The target is a YhcH/YjgK/YiaL family protein from Synergistota.

Target sequence: MIYDTIDNFIKELPKFLPRAAELSAFLAAAREKSFDELEGADFSPLDLRFGEYDTKPAEEIPFEAHKRYWDLQIVVEGEELIGYAPLESLSPKTPYDEENDVAFYEGEGQELKLARGLAILLAPWEGHRPGTSAGKTPRHVRKIVVKLPWRP

Starting minibinder: LSKEQMKNLLRQSIRFLEEYPDPEFGFGVRGMIAIQVVRISQAEGPDPEIEEVRQTVEDNPDDVDIVIEQAKKLLALI

Computed backbone of the complex, before any changes:
């Protein structure tokens, strides 16, 4: 897991990850542009998942992990907590869903803030619990998840 | 993240690479390890041995064996 500013991701990340040139261009744009401008732009061949939701209490959201893709998660508007745990510290809840590239887990982890200017990179088999808030008040969040191939 | 948390994340990434013999998987985990090495090296400040580790990883970004060797070297230095 890498948790850092978008500025530090731009300096370090693209040269070590698949699609380095395209990822660099997207990260530079995500620093300066709105969510709607980013959704309207063409960043092919990057697999970008645009999401908009209200946060929930952590007890309502399970941990999850993937097998096929890295997650680079970037909150553009609003803020959320994302829980992190090593998968070996979590208990399986569901079998692996090959169609959706996901399995769900139960347990506890470290809470990390995602807001504008911050990013988290999650490897396959790293447990994470996105979309939560510390209190009972929902927070509106606009987020982009970059799905990066595990293989070059 | 604290220094100890970053070291533990790096150890975990090395363990995943050693436990999974698939070369394509190892290439993916190499990217995570390389970034972790660069970040830890920068957080330690100016040290010639740590800077050599950082520079070696940056000069050899696609060499899984070099990245692992330098990651283990870094953990021994700090």
């Amino acid at each position: 897991m890498i948790y850092d500013t978008i500025d530090n991701f731009i300096k370090e990340l693209p040269k070590f990850l698949p699609r380095a040139a395209e990822l660099s261009a997207f990260l530079a744009a995500a620093r300066e542009k709105s969510f709607d401008e980013l959704e309207g732009a063409d960043f092919s061949p990057l697999d970008l998942r645009f999401g908009e939701y209200d946060t929930k209490p952590a007890e309502e959201i399970p941990f999850e992990a993937h097998k096929r893709y890295w997650d680079l998660q970037i909150v553009v508007e609003g803020e959320e907590l994302i829980g992190y745990a090593p998968l070996e510290s979590l208990s399986p809840k569901t079998p692996y869903d090959e169609e959706n590239d996901v399995a769900f887990y139960e347990g506890e982890g470290q809470e990390l803030k995602l807001a504008r200017g911050l990013a988290i990179l999650l490897a396959p088999w790293e447990g994470h619990r996105p979309g939560t808030s510390a209190g009972k008040t929902p927070r509106h969040v606009r987020k982009i998840v970059v799905k990066l191939p595990w293989r070059p | 993240l604290s220094k100890e948390q970053m070291k533990n994340l790096l150890r975990q990434s090395i363990r995943f690479l050693e436990e999974y013999p698939d070369p394509e998987f190892g290439f993916g985990v190499r990217g995570m390890i390389a970034i972790q090495v660069v970040r830890i090296s920068q957080a330690e400040g100016p040290d010639p041995e740590i800077e050599e580790v950082r520079q070696t990883v940056e000069d050899n970004p696609d060499d899984v064996d070099i990245v692992i060797e330098q990651a283990k070297k870094l953990l021994a230095l700090i």

Every structure and binding outcome here is a prediction, with no laboratory measurement behind it.

Once R15A/V38H is introduced in the first trial, the predicted interaction with the target weakens. Alanine cannot keep the salt bridge from binder R15 to target E88, and histidine only grazes target E12, where valine sat snugly. Salt bridges to target R151 and K15 also disappear, so the cost cannot be assigned to one substitution. The starting design remains the baseline.

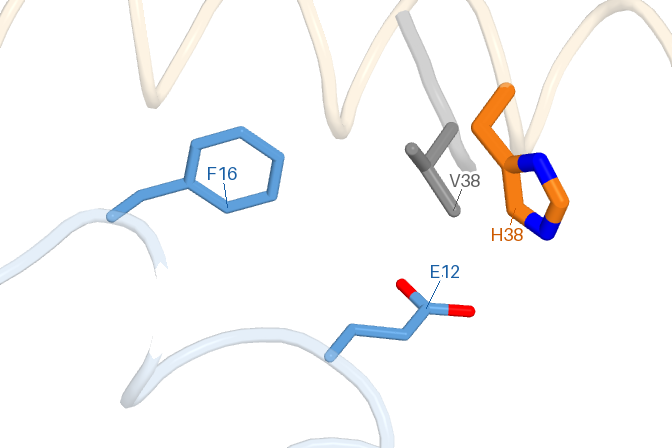
V38H beside target E12 and F16, with the old side chain gray, the new one orange and target residues blue. The close-ups each come from a single predicted structure, whose polar contacts are dashed; only those that persist from model to model count as bonds in the text.

When you put E24Q/V38Y into the binder, predicted affinity falls. Glutamine lacks the charge that paired binder E24 with target R151. Tyrosine still rests against target E12, but the hydrogen bond from binder Q42 to that glutamate is lost. Either missing polar contact could matter.

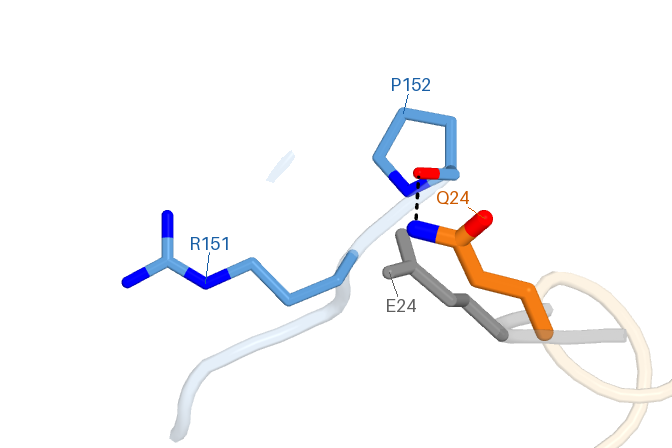
E24Q with target R151 and P152.

R15M/M32R/A34G: a far worse binder in prediction. The variant cannot be placed reliably on the target, so only the old contacts can guide us. Binder R15 paired with target E88, M32 lay among target M1, I2 and W70, and A34 met target F16. Putting a charge into that hydrophobic cluster is a plausible liability, as is a flexible glycine within a helix.

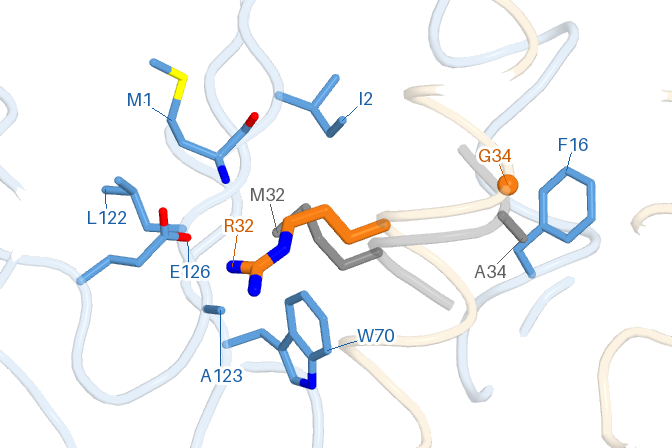
M32R and A34G laid onto the earlier pose, near target M1, I2, F16 and W70.

Predicted binding by the F16K variant far surpasses that of the baseline, and it becomes the new baseline. In the binder's first helix, phenylalanine hardly reached target W125, whereas lysine lies against it. A long aliphatic chain ending in a positive charge suits a tryptophan ring, which may explain the gain. Binder P23 also gains target W150, and binder F27 gains target W70 and L121, although the salt bridge to target R151 goes.

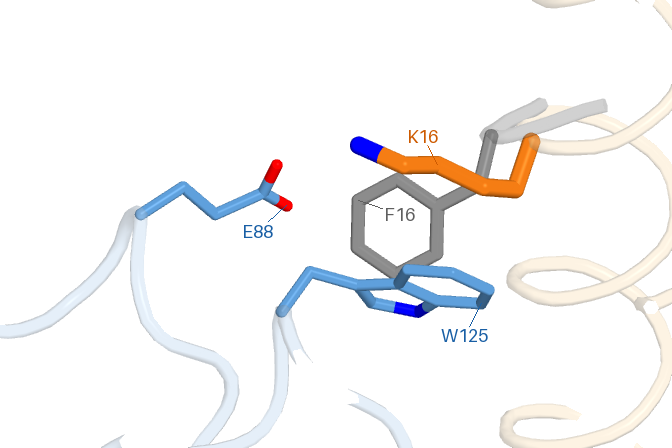
F16K with target E88 and W125.

Note on K16L: predicted binding goes down. Leucine meets target E126 instead of W125. Binder Y20 and F25 take up the tryptophan, while P23 and F27 lose hydrophobic contacts. This single substitution suggests that hydrophobicity alone cannot replace lysine's reach and charge, so K16 stays.

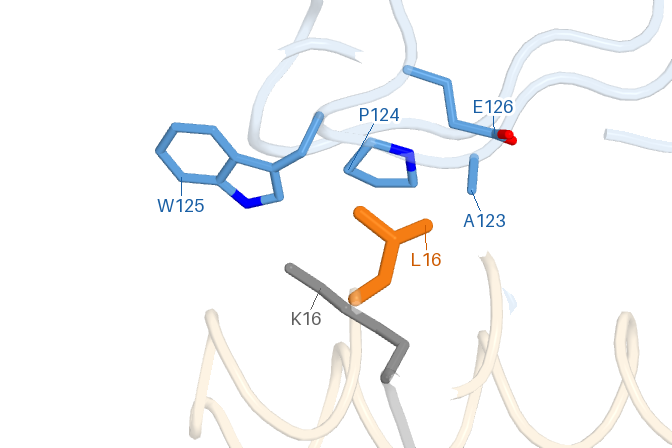
K16L with target A123, P124, W125 and E126.

Here K16F/P23D/I35L is examined, and predicted binding is greatly diminished. The restored phenylalanine touches target W125 but brings no charge. Aspartate gives up the contact that the binder's loop proline made with target W150, and leucine at 35 keeps target I2 and F16 while trading L13 for E12. Undoing F16K probably accounts for part of the drop.

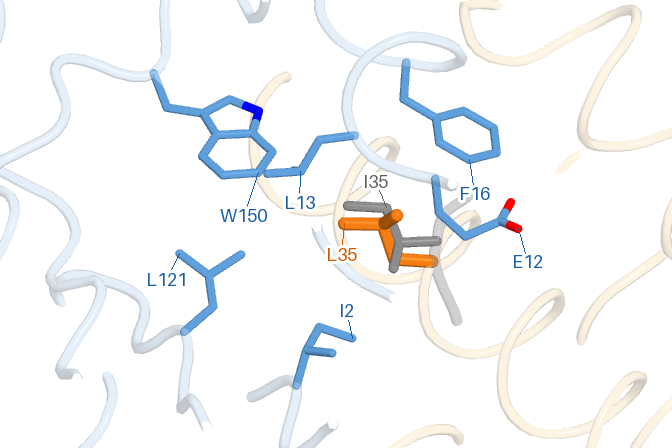
I35L among target I2, E12, L13 and F16.

Once Q5E/V38A is introduced, the modelled interaction weakens. Binder Q5 hydrogen-bonded to target Q110, but glutamate, which cannot donate a hydrogen bond, scarcely touches it. Alanine likewise falls short of valine's contact with target E12. Both sites loosen, and the baseline is unchanged.

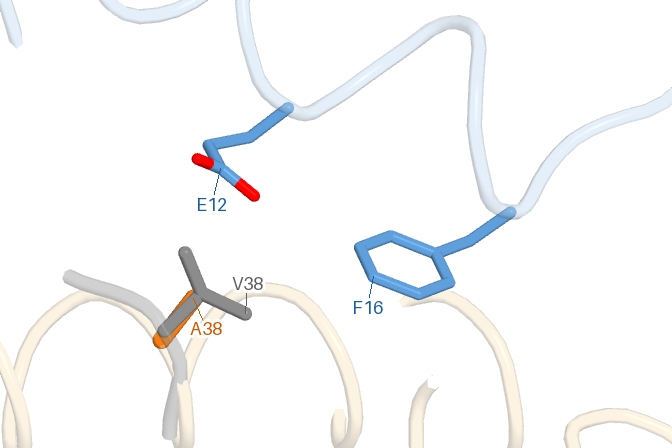
V38A with target E12 and F16.

When you put Q5F/G28L into the binder, predicted affinity rises, and both substitutions are carried forward. Phenylalanine exchanges the hydrogen bond to target Q110 for a broad contact with M1, Y84 and Q110. In the binder's second helix, glycine left space near target W70, and leucine now fills it, reaching target L17, W70 and L148. Both plausibly help by burying nonpolar surface, though their shares are unknown.

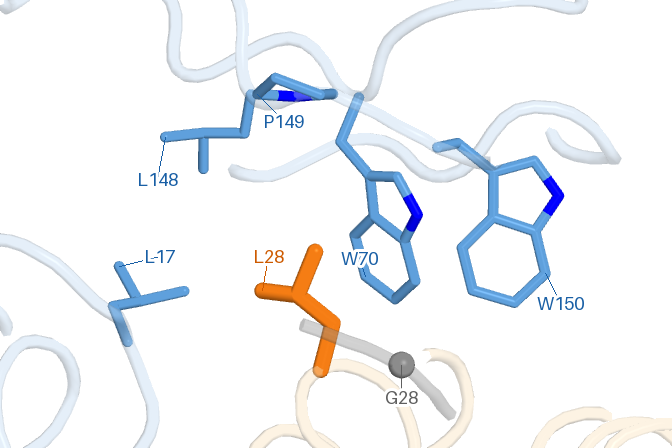
G28L among target L17, W70, L148 and W150.

L9Y/Y20N/L28F: a much poorer binder in prediction. The pose shifts. Tyrosine at 9 adds hydrogen bonds to the target's M1 backbone and E126 but leaves Y84. Asparagine abandons the hold of binder Y20 on target W150 and R151, and phenylalanine at 28 leaves target L17 and L148 for P124, W125 and W150. The new hydrogen bonds apparently cannot make up for the disturbed fit.

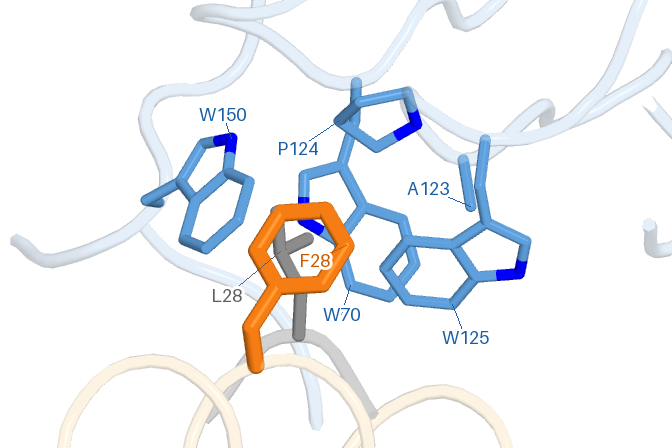
L28F, with the old binder laid onto the new pose, near target W70, P124, W125 and W150.

Predicted binding by the Q12D/K16M/I35L variant trails far behind that of the baseline. Binder Q12 touched target W125 and hydrogen-bonded to E126, whereas aspartate brings a negative charge close to target E88. Methionine still contacts W125 but lacks lysine's charge, and leucine keeps isoleucine's partners. Poorer electrostatics beside this acidic part of the target is a likely cause.

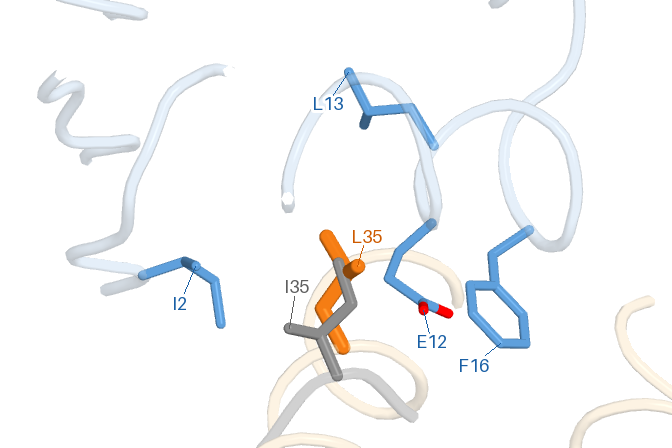
I35L with target I2, E12, L13 and F16.

Note on F5Y/F25W/L28E: predicted binding goes down sharply. Tyrosine at 5 loses target M1, and tryptophan at 25 trades target P152 for W150. Glutamate at 28 loses target L17 and L148 and sits against P18 and W70. A carboxylate is costly to strip of water, making it the leading suspect in this nonpolar site.

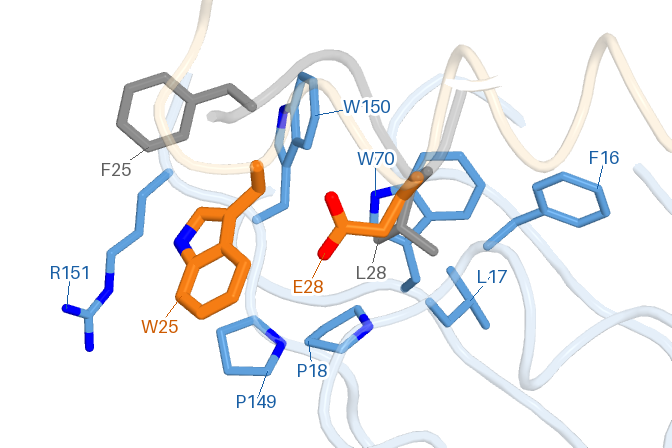
L28E and F25W near target L17, P18, W70, W150 and R151.

Here A34T/Q36K is examined, and predicted binding is diminished. Threonine touches target F16 as alanine did, though its branched side chain is less suited to a helix. Lysine stays against target I2 but loses the hydrogen bond from binder Q36 to the target's M1 backbone, the clearest local loss.

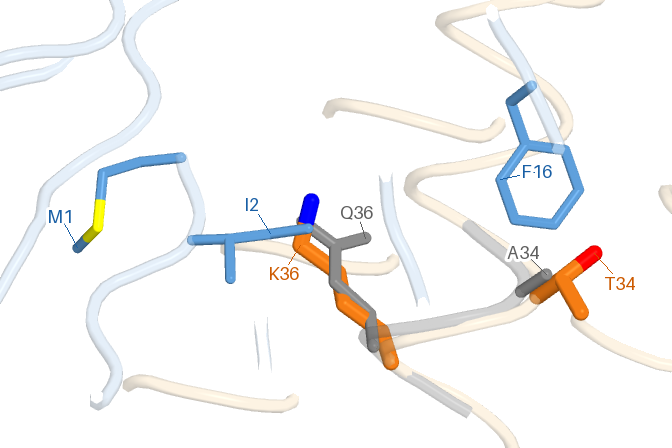
Q36K and A34T with target M1, I2 and F16.

Once R15Y/M32R is introduced, the computed interaction weakens greatly. Tyrosine finds no lasting partner in place of the salt bridge to target E88. Arginine at 32 forms its own bridge to target E126 but leaves M1, and binder Q36 loses its hydrogen bond there. This echoes the third trial, though both replace R15 and M32 together, so their effects remain entangled.

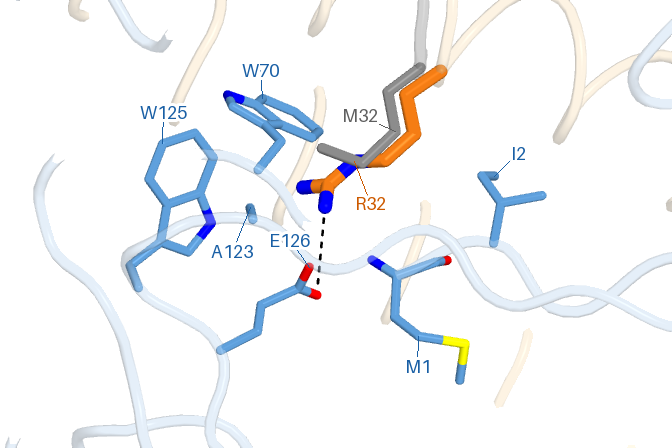
M32R with target M1, I2, W70 and E126.

When you put L9V/Y20D/M32I into the binder, predicted affinity falls. Valine keeps leucine's contacts with target M1 and Y84. Aspartate forms a salt bridge to target R151 but surrenders the aromatic contact with W150, while isoleucine trades target M1 for L121. Binder V29 also loses W150, so a looser grip on that tryptophan may outweigh the new charge pair.

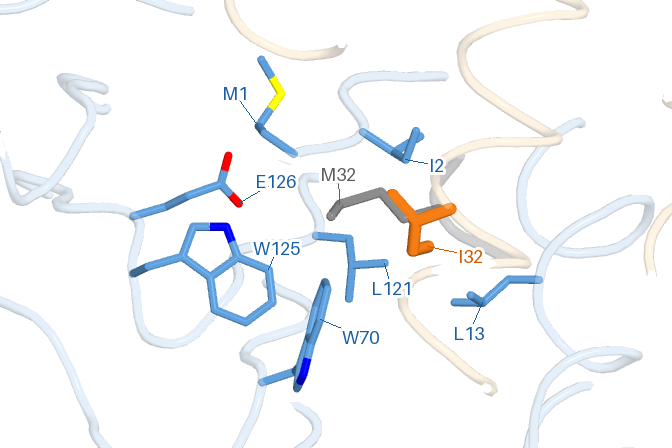
M32I with target M1, I2, W70 and L121.

F27E/L28F: a worse binder in prediction. Glutamate at 27 keeps target P18 but loses L17. This time phenylalanine at 28 retains leucine's partners and adds P18, so there is no obvious local defect. The cost could come from the ring's bulk or from a charge beside nonpolar residues, and the baseline keeps F27 and L28.

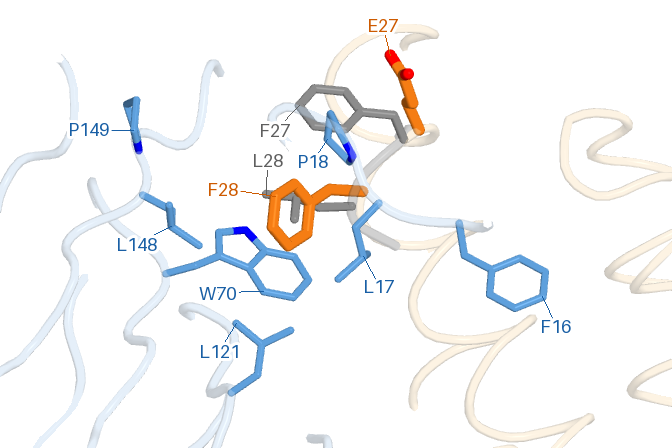
L28F and F27E with target L17, P18, W70 and L148.

Predicted binding by the F27Y/G31A variant surpasses that of the baseline, which it replaces. Tyrosine keeps target L17 and lets go of P18. Glycine at 31 only brushed target F16, whereas alanine's methyl group nestles against F16 and L17. Filling this gap while steadying the helix is an appealing explanation, but alanine is not tested alone.

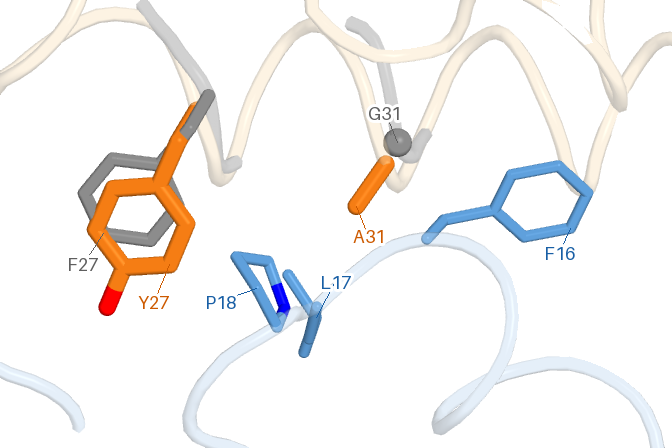
F27Y and G31A with target F16, L17 and P18.

Note on Q12R/D62G/D65S: predicted binding stays roughly put, and the baseline is retained. Arginine rests on target P86, giving up glutamine's hydrogen bond to Y84 and contact with W125. Binder positions 62 and 65 have no persistent target contact before or after. Position 12 thus seems able to accept a positive side chain, in contrast to the earlier variant carrying aspartate.

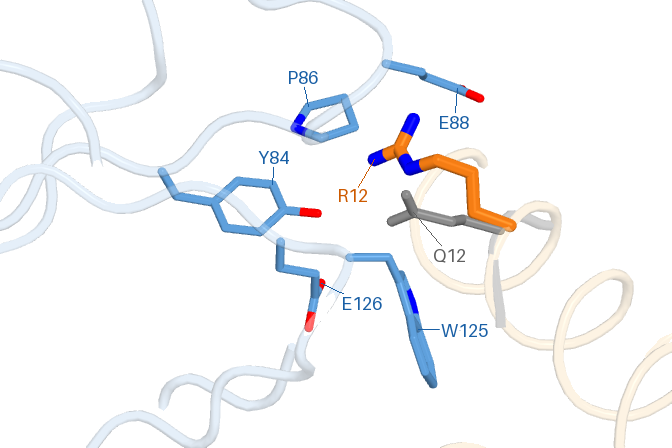
Q12R with target Y84, P86, E88 and W125.

Here L9V/V38T/R39Q is examined, and predicted binding is enhanced, so all three are kept. Valine again preserves contact with target M1 and Y84, while threonine loses target F16 and only skims E12. Glutamine replaces arginine's salt bridge to target D4 with hydrogen bonds to D4 and the Y3 backbone, and binder L1 gains target Q110 and L112. These additions may explain the gain, but the contacts cannot single out a substitution, and L9V also appeared in a losing variant.

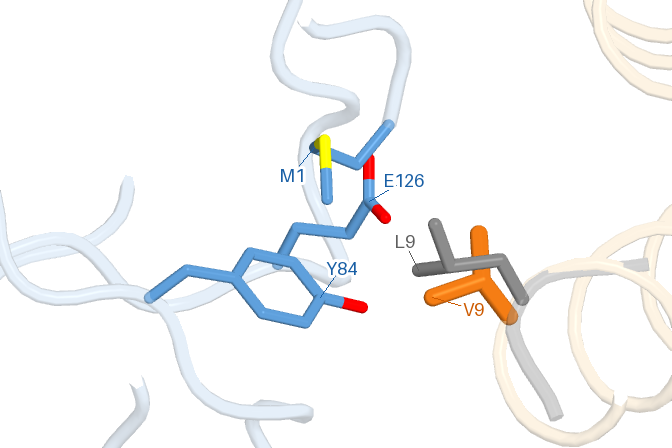
L9V with target M1, Y84 and E126.

This design is the best overall, carrying Q5F/L9V/F16K/F27Y/G28L/G31A/V38T/R39Q. It is predicted to bind far better than the starting design, with a confidently modelled interface.

Final sequence: LSKEFMKNVLRQSIRKLEEYPDPEFGYLVRAMIAIQVTQISQAEGPDPEIEEVRQTVEDNPDDVDIVIEQAKKLLALI

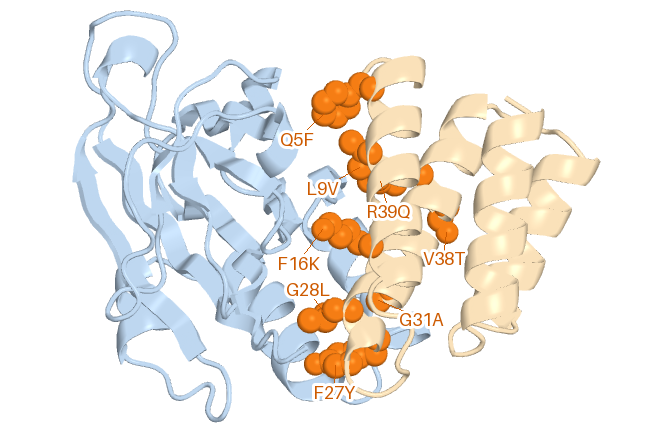
The final complex, with the target pale blue, the binder pale orange and side chains that differ from the start as orange spheres.

For this target, the predictions favor a nonpolar face on the binder's second helix: leucine at 28 against target L17, W70 and L148, alanine at 31 and 34 against F16, methionine at 32 against M1, I2 and W70, and isoleucine at 35 against I2, L13 and F16. Aromatics at binder 20, 25 and 27 cover target W150, P152 and L17, while phenylalanine at 5 and a modest aliphatic residue at 9 cover target M1 and Y84.

Around this core, the predictions favor lysine at binder 16 against target W125, the only gain isolated by a single substitution. They also favor arginine at 15 opposite target E88, and glutamines at 36 and 39 that hydrogen-bond to the target's N-terminal backbone. They argue against a hydrophobic replacement for K16 and, less directly because the substitutions came in groups, against charges at 27, 28 or 32, an acid at 12, and large rings at 9, 28 or 38. A new salt bridge is no guarantee of better predicted binding when it comes at the expense of nonpolar contact.